User: The target is the broad specificity phosphatase PhoE from Sphingomonadales.

Target sequence: MTVEMLLIRHAAHGDLGKILTGRTTGVPLTAAGREQAKALAAKLGDTDLAAIHSSPAWRALETAAILAAPTARQVRPGAALDEIDFGEWTGRDYAALDDDPEWREWNANRAAATARGGESMISVLARLRGFMTGALERYCGRTIALVTHCDIIRTLVIDILGLTANAVHRLEVAPASLTRIRYSRHGGTLISLNEQPA

Starting minibinder sequence: SDEEIIDEMKAKLDKLIDIFNKHKLSIDELREQIKEVSQIIQELLKIPSKRAAEAFLRAVAQVIELSIALRRAEGEEVNL

The two are predicted to dock like this:
């Protein structure tokens, strides 16, 4: 009894690589990001998706809408797939964050750290595991797409592999990439990681 | 021409938004509107212009609103 899951990182947006966007709203995809999402939609082709779930972040919703359009599927936003709540770090540029000792501790020992005013990785994993249990019940034998964020995909994959949250930096997950997992109540299997949209 | 397509898509979108705001749509009507807005999205993605991108963003917002309404009409809780 399994569900096939297509884990999709939202496509490129204007703040990518410059600012820790986090849960900031209203950041649209770039023109290049929209082309990435179109290419991913073409790559998925006629895949029979039972659902397209999305982070409520606009960049994820926009990516999901492009993926959904060829088959007129609805987009299912939900908080469980939202970006990590980075609290007080949200909206800061990465250069400034590199000088922040708490940010360095977060990246060095994420399993034990909490973002000031934000989430711990324990909280993130709990909401993701809750989503996965519900998806298993709802979509048994089907394929679904989850449009979400780099660190959310990394967290799901390291959890399936039995690794600690400190391992997230060992995984590459590019904008508009596709990661495939198979999930059951007995655990999950990583089928592919970081497939490019074209 | 591209400008004529953009004008047509905007007019269709305006009509769909007006209907959605003024009526409580059935499940079948919501699915039909999602289909129509999805077609608008695909047409606008073909046109590399600022006007098309602006209309496209409006269409994306509308398909999300329709999607949420459809889930609620189907009896699902929506937690954003």

All structures and binding effects here come from computation, not measurement.

What does the binder change S67G do?

Model: S67G greatly reduces predicted binding. In helix 3, S67 rests against target Q74 and V75 and hydrogen bonds to the V75 backbone. With glycine, no reliable binding pose emerges. Losing the hydroxyl may remove an anchor, and glycine may also loosen the helix. The starting design remains the template, the best design so far on which each change is made.

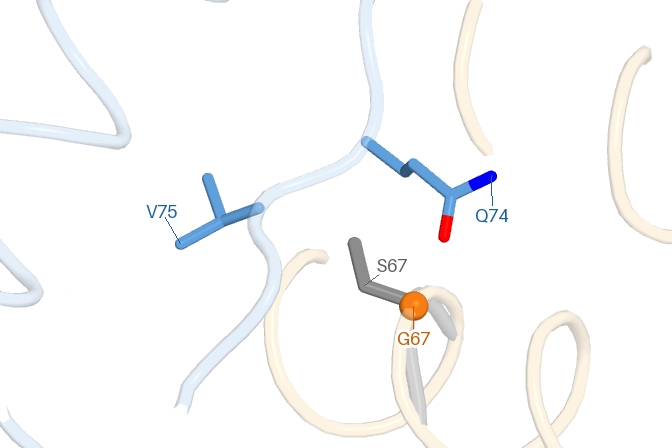
S67G is overlaid on the template's pose near target Q74 and V75, with the old side chain gray, the new residue orange and target residues blue. Dashes in these pictures mark polar contacts in a single prediction; the text goes by what most predictions agree on, which may be fewer bonds.

User: What about E76P?

Model: The E76P variant is far inferior by the score and cannot be placed confidently on the target. E76, in the loop after helix 3, forms salt bridges with target R76 and R138. Proline both removes the charge and restricts the backbone, and this variant alone cannot separate those effects.

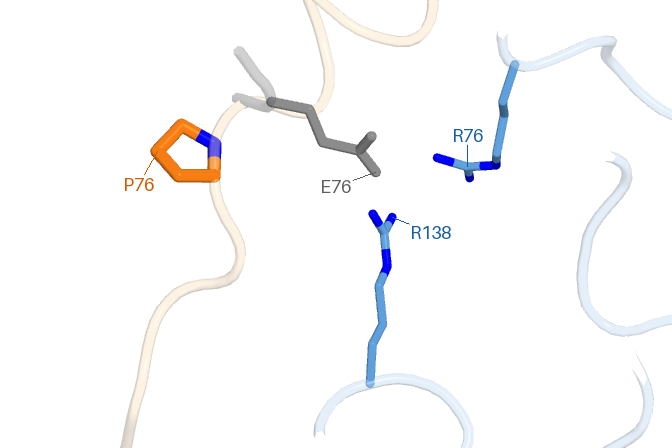
E76P is overlaid on the template's pose beside target R76 and R138.

User: How does I64R fare?

Model: With I64R, the binder is predicted to bind much more weakly. I64 in helix 3 sits against target L61 and V75, whereas the arginine variant has no dependable pose. A long, charged side chain probably suits this hydrophobic patch poorly.

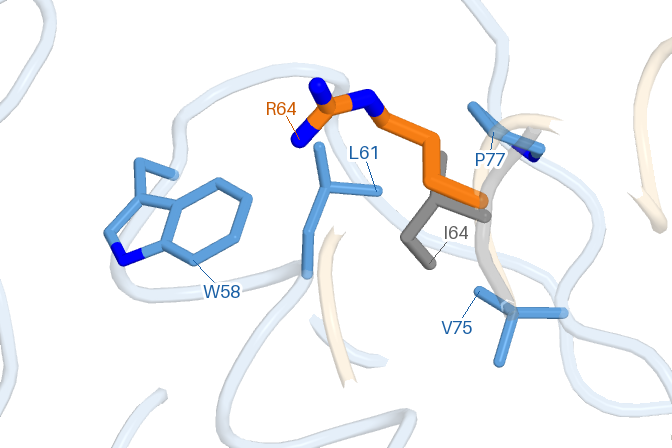
I64R is overlaid on the template's pose among target W58, L61, V75 and P77.

User: And S38F?

Model: Predicted binding is sharply reduced by S38F. The small serine in helix 2 lies against target A69 and A72, and with phenylalanine the pose becomes uncertain. The surfaces likely approach too closely here to admit a ring.

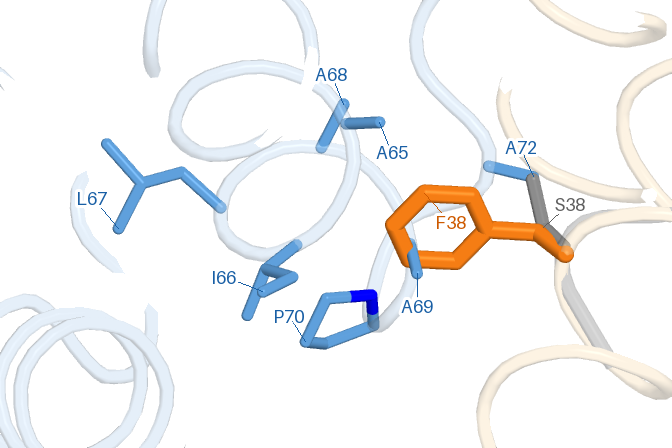
S38F is overlaid on the template's pose near target A65, A69, P70 and A72.

User: What happens with E74Q?

Model: E74Q is far inferior by the score. Binder E74 in helix 3 only grazes target Q74 and R76, and the glutamine keeps just the faint contact with target Q74. Lost attraction to the arginine might contribute, but such marginal contacts do not explain so large a drop.

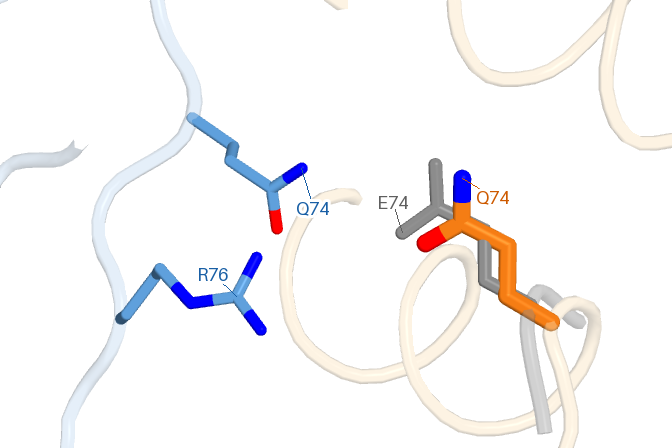
E74Q is shown beside target Q74 and R76.

User: What does E65K do?

Model: E65K improves predicted binding, and this variant becomes the template. Neither glutamate nor lysine at this helix 3 position touches the target consistently, so contacts do not explain the gain. The charge reversal could act through longer-range electrostatics or the binder's own stability.

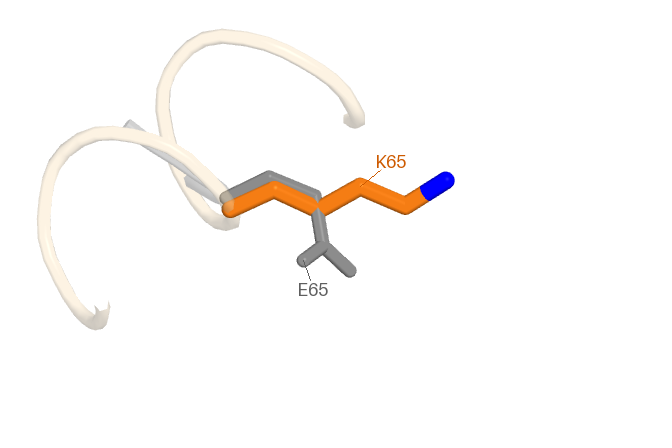
E65K is shown with no target residue close enough to draw.

User: How about F56N?

Model: The F56N variant is predicted to bind far more weakly than the new template. F56 in helix 3 lies against target R34, E62 and I66, while asparagine makes no lasting contact. The ring probably covers the isoleucine and the nonpolar stems of the charged residues, which a short polar side chain cannot do.

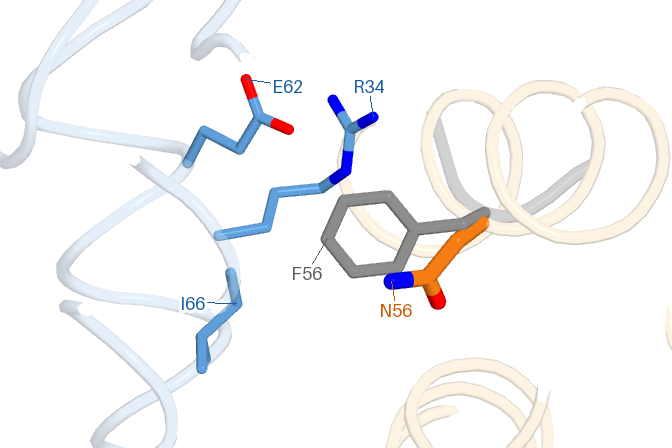
F56N is shown with target R34, E62 and I66.

User: What is the effect of R71M?

Model: R71M is superior by the score and joins E65K in the template. R71 in helix 3 hydrogen bonds to the backbone of target P77, but also presses against target R76, bringing like charges together. Methionine gives up the hydrogen bond and keeps the packing, so relief of repulsion is a plausible reason for the gain.

Nearby contacts also shift. Binder E74 gains a salt bridge with target R76, and binder L70 settles against target Q74. Binder S67 trades its packing on that glutamine for a backbone hydrogen bond.

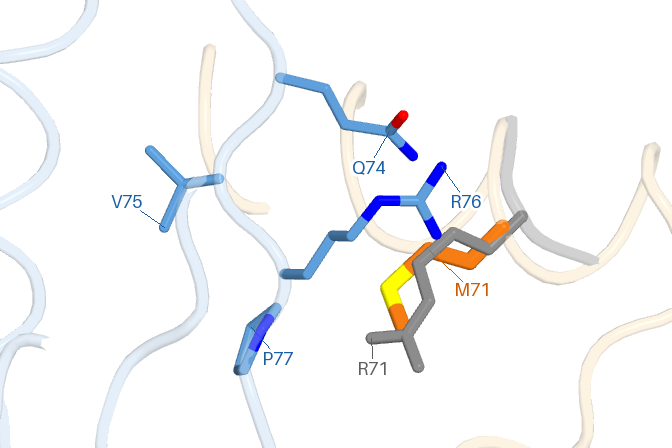
R71M is shown with target Q74, V75, R76 and P77.

User: And K35R?

Model: Predicted binding is essentially unchanged by K35R, so the template keeps lysine. Either side chain reaches from helix 2 to lean on target A72, and these long, positive residues appear interchangeable here.

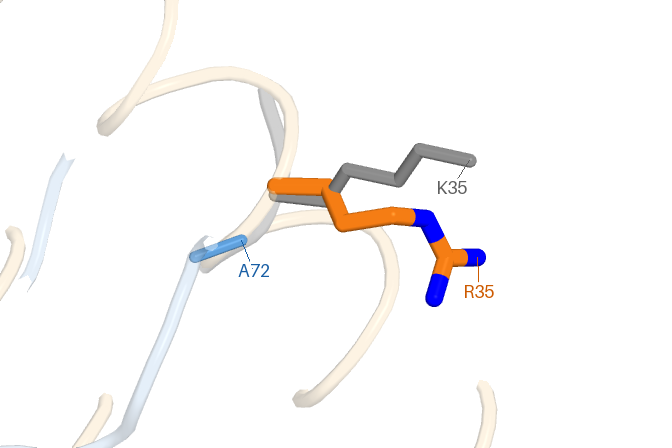
K35R is shown next to target A72.

User: What about E74A?

Model: E74A is about level with the template by the score and is not adopted. Alanine loses the salt bridge to target R76, while binder S67 regains its packing against target Q74. The bridge therefore seems dispensable. The earlier E74Q result may reflect glutamine itself or the older template, where binder R71 still crowds the target arginine.

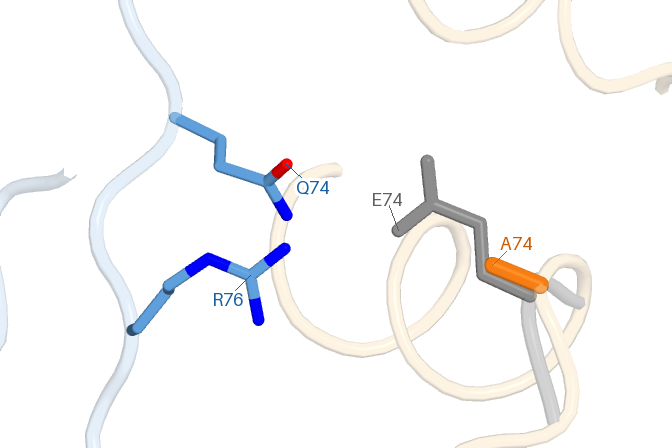
E74A is shown near target Q74 and R76.

User: How does A61E compare?

Model: A61E leaves predicted binding about the same, and alanine stays. Both residues touch target W58 from helix 3. The position may lie at the rim of the interface, where a carboxylate can remain exposed to water.

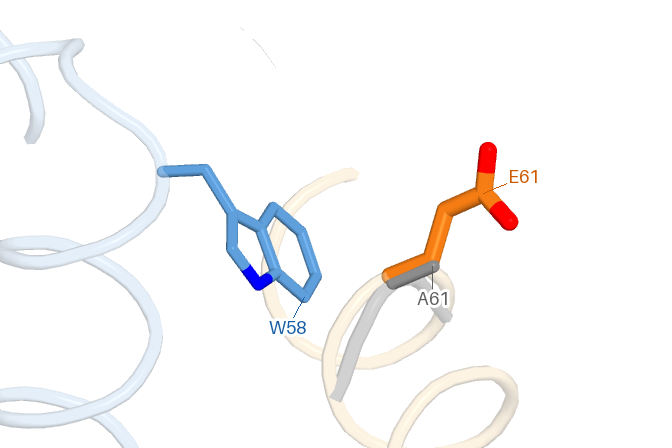
A61E is shown beside target W58.

User: What comes of I41Y?

Model: The I41Y variant is predicted to bind more weakly. I41 in helix 2 rests on target A69. Tyrosine keeps that contact, adds packing on target A65 and hydrogen bonds to its backbone. Elsewhere, binder S67 gains packing and a hydrogen bond with target Q74 but stops packing on target V75. Binder K35 and S38 also lose touch with target A72 and A69, respectively. The larger ring seems to make its new contacts at the expense of the overall fit.

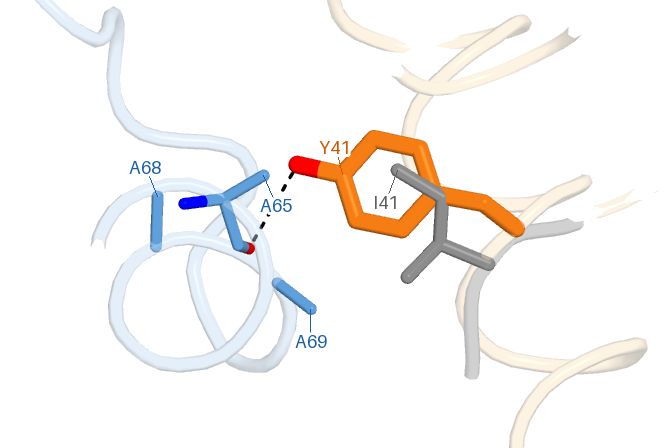
I41Y is shown with target A65, A68 and A69.

User: And E76A?

Model: With E76A, predicted binding is roughly unchanged, and the template stays as it is. The salt bridges to target R76 and R138 disappear, leaving alanine just brushing the former. This suggests that the E76P penalty comes from proline's effect on the backbone more than from lost charge, although the templates differ.

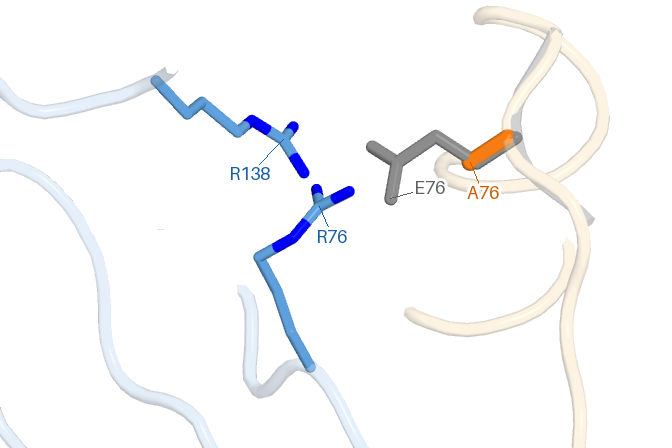
E76A is shown near target R76 and R138.

User: What does N79S do?

Model: N79S is comparable by the score and is not carried forward. This loop residue forms a backbone-to-backbone hydrogen bond with target A79. Serine preserves it, which fits a contact that does not use the side chain.

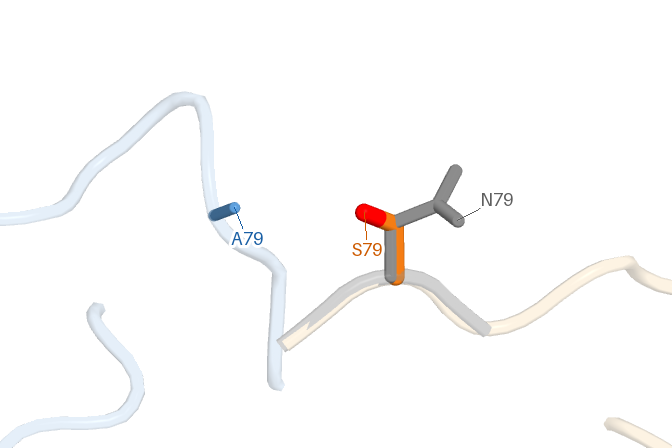
N79S is shown beside target A79.

User: How about L45N?

Model: The L45N variant is predicted to bind about as tightly as the template, which keeps leucine. From helix 2, both residues touch target K38 and make a backbone hydrogen bond to it. Only leucine also reaches target I66, so that contact apparently adds little.

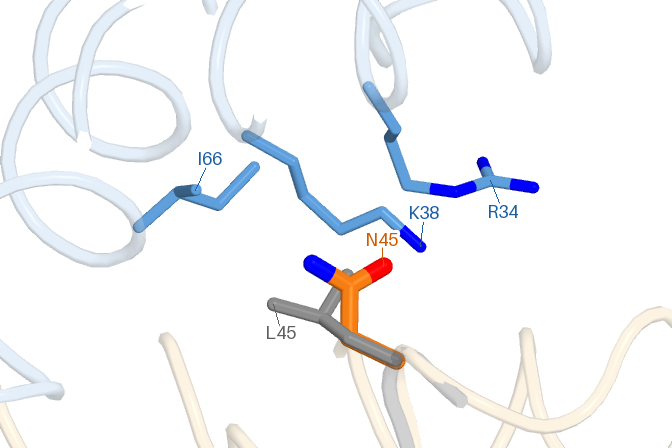
L45N is shown with target R34, K38 and I66.

User: What happens with L70M?

Model: L70M makes no clear difference to predicted binding, so leucine is retained. Methionine lies against target Q74 from helix 3 just as leucine does, probably offering a similar nonpolar surface.

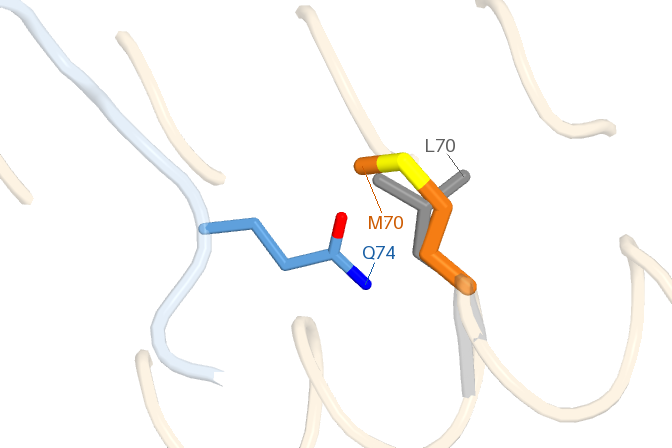
L70M is shown next to target Q74.

User: How does F56H fare?

Model: F56H roughly ties with the template by the score and is not adopted. Histidine loses the contact with target R34, keeps target I66 and hydrogen bonds to target E62, which binder V60 now also touches. Set beside F56N, this suggests that a ring able to reach the target matters more than strong hydrophobicity.

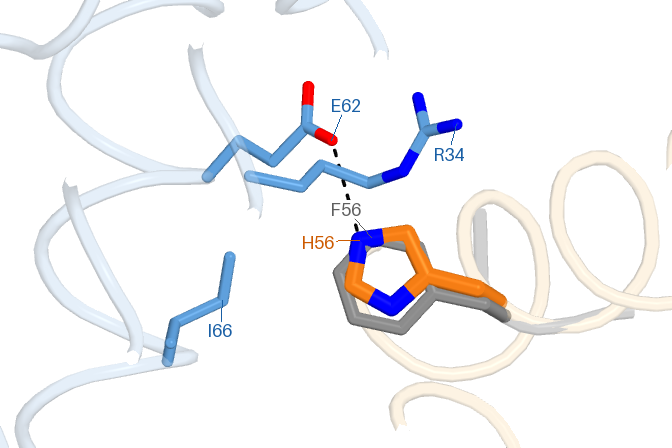
F56H is shown with target R34, E62 and I66.

User: And I41G?

Model: Predicted binding is reduced with I41G. Glycine loses the contact with target A69, and neighboring binder Q42 loses its hydrogen bond to that residue's backbone. New packing between binder V60 and target E62 evidently does not compensate. With tyrosine also inferior, position 41 seems to favor a medium-sized side chain.

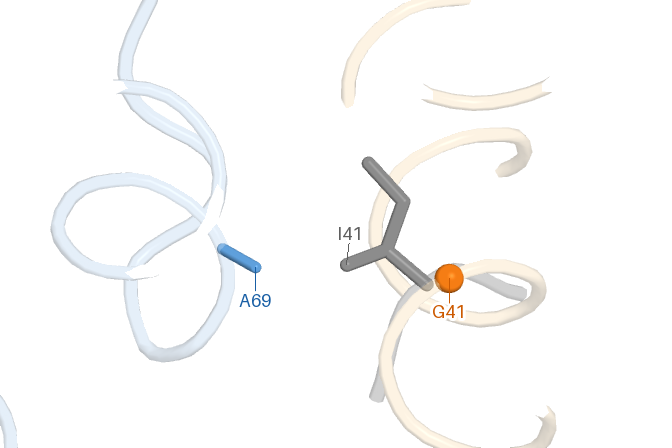
I41G is shown beside target A69.

User: Which design is best overall, and what does this target want from a binder?

Model: The best is E65K/R71M, which is predicted to bind much more tightly than the starting design and has a confidently modelled interface.

Its sequence is: SDEEIIDEMKAKLDKLIDIFNKHKLSIDELREQIKEVSQIIQELLKIPSKRAAEAFLRAVAQVIKLSIALMRAEGEEVNL

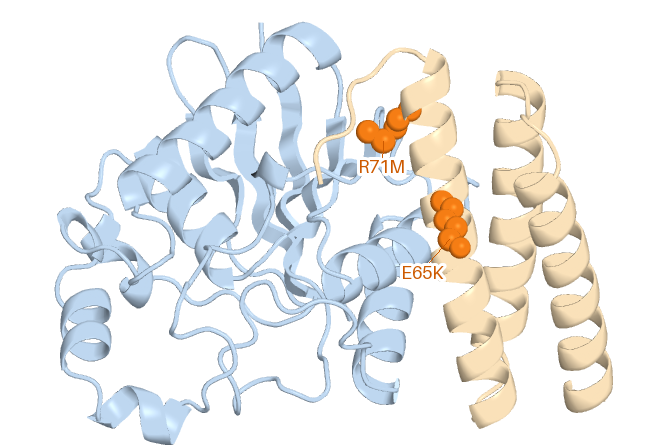
The whole complex is shown with the target pale blue, the binder pale orange and the E65K/R71M side chains as orange spheres.

The predictions favor a close fit along binder helices 2 and 3. Helix 2 appears to need a small residue at 38 and a medium-sized hydrophobic one at 41, both against target A69. On helix 3, the favored choices are a ring at 56 against target I66, a hydrophobic residue at 64 against target L61 and V75, and serine at 67 bonding to the target V75 backbone. Neutral methionine is preferred at 71 beside target R76, and lysine at 65 helps without any steady contact.

Binder positions 35, 45, 61, 70 and 79 tolerate the changes tried, and the salt bridges from binder 74 or 76 can be given up individually to alanine. The predictions argue against bulk at 38 or 41, glycine at 41 or 67, asparagine at 56 and arginine at 64 or 71. At least in the starting design, they also disfavor glutamine at 74 and proline at 76.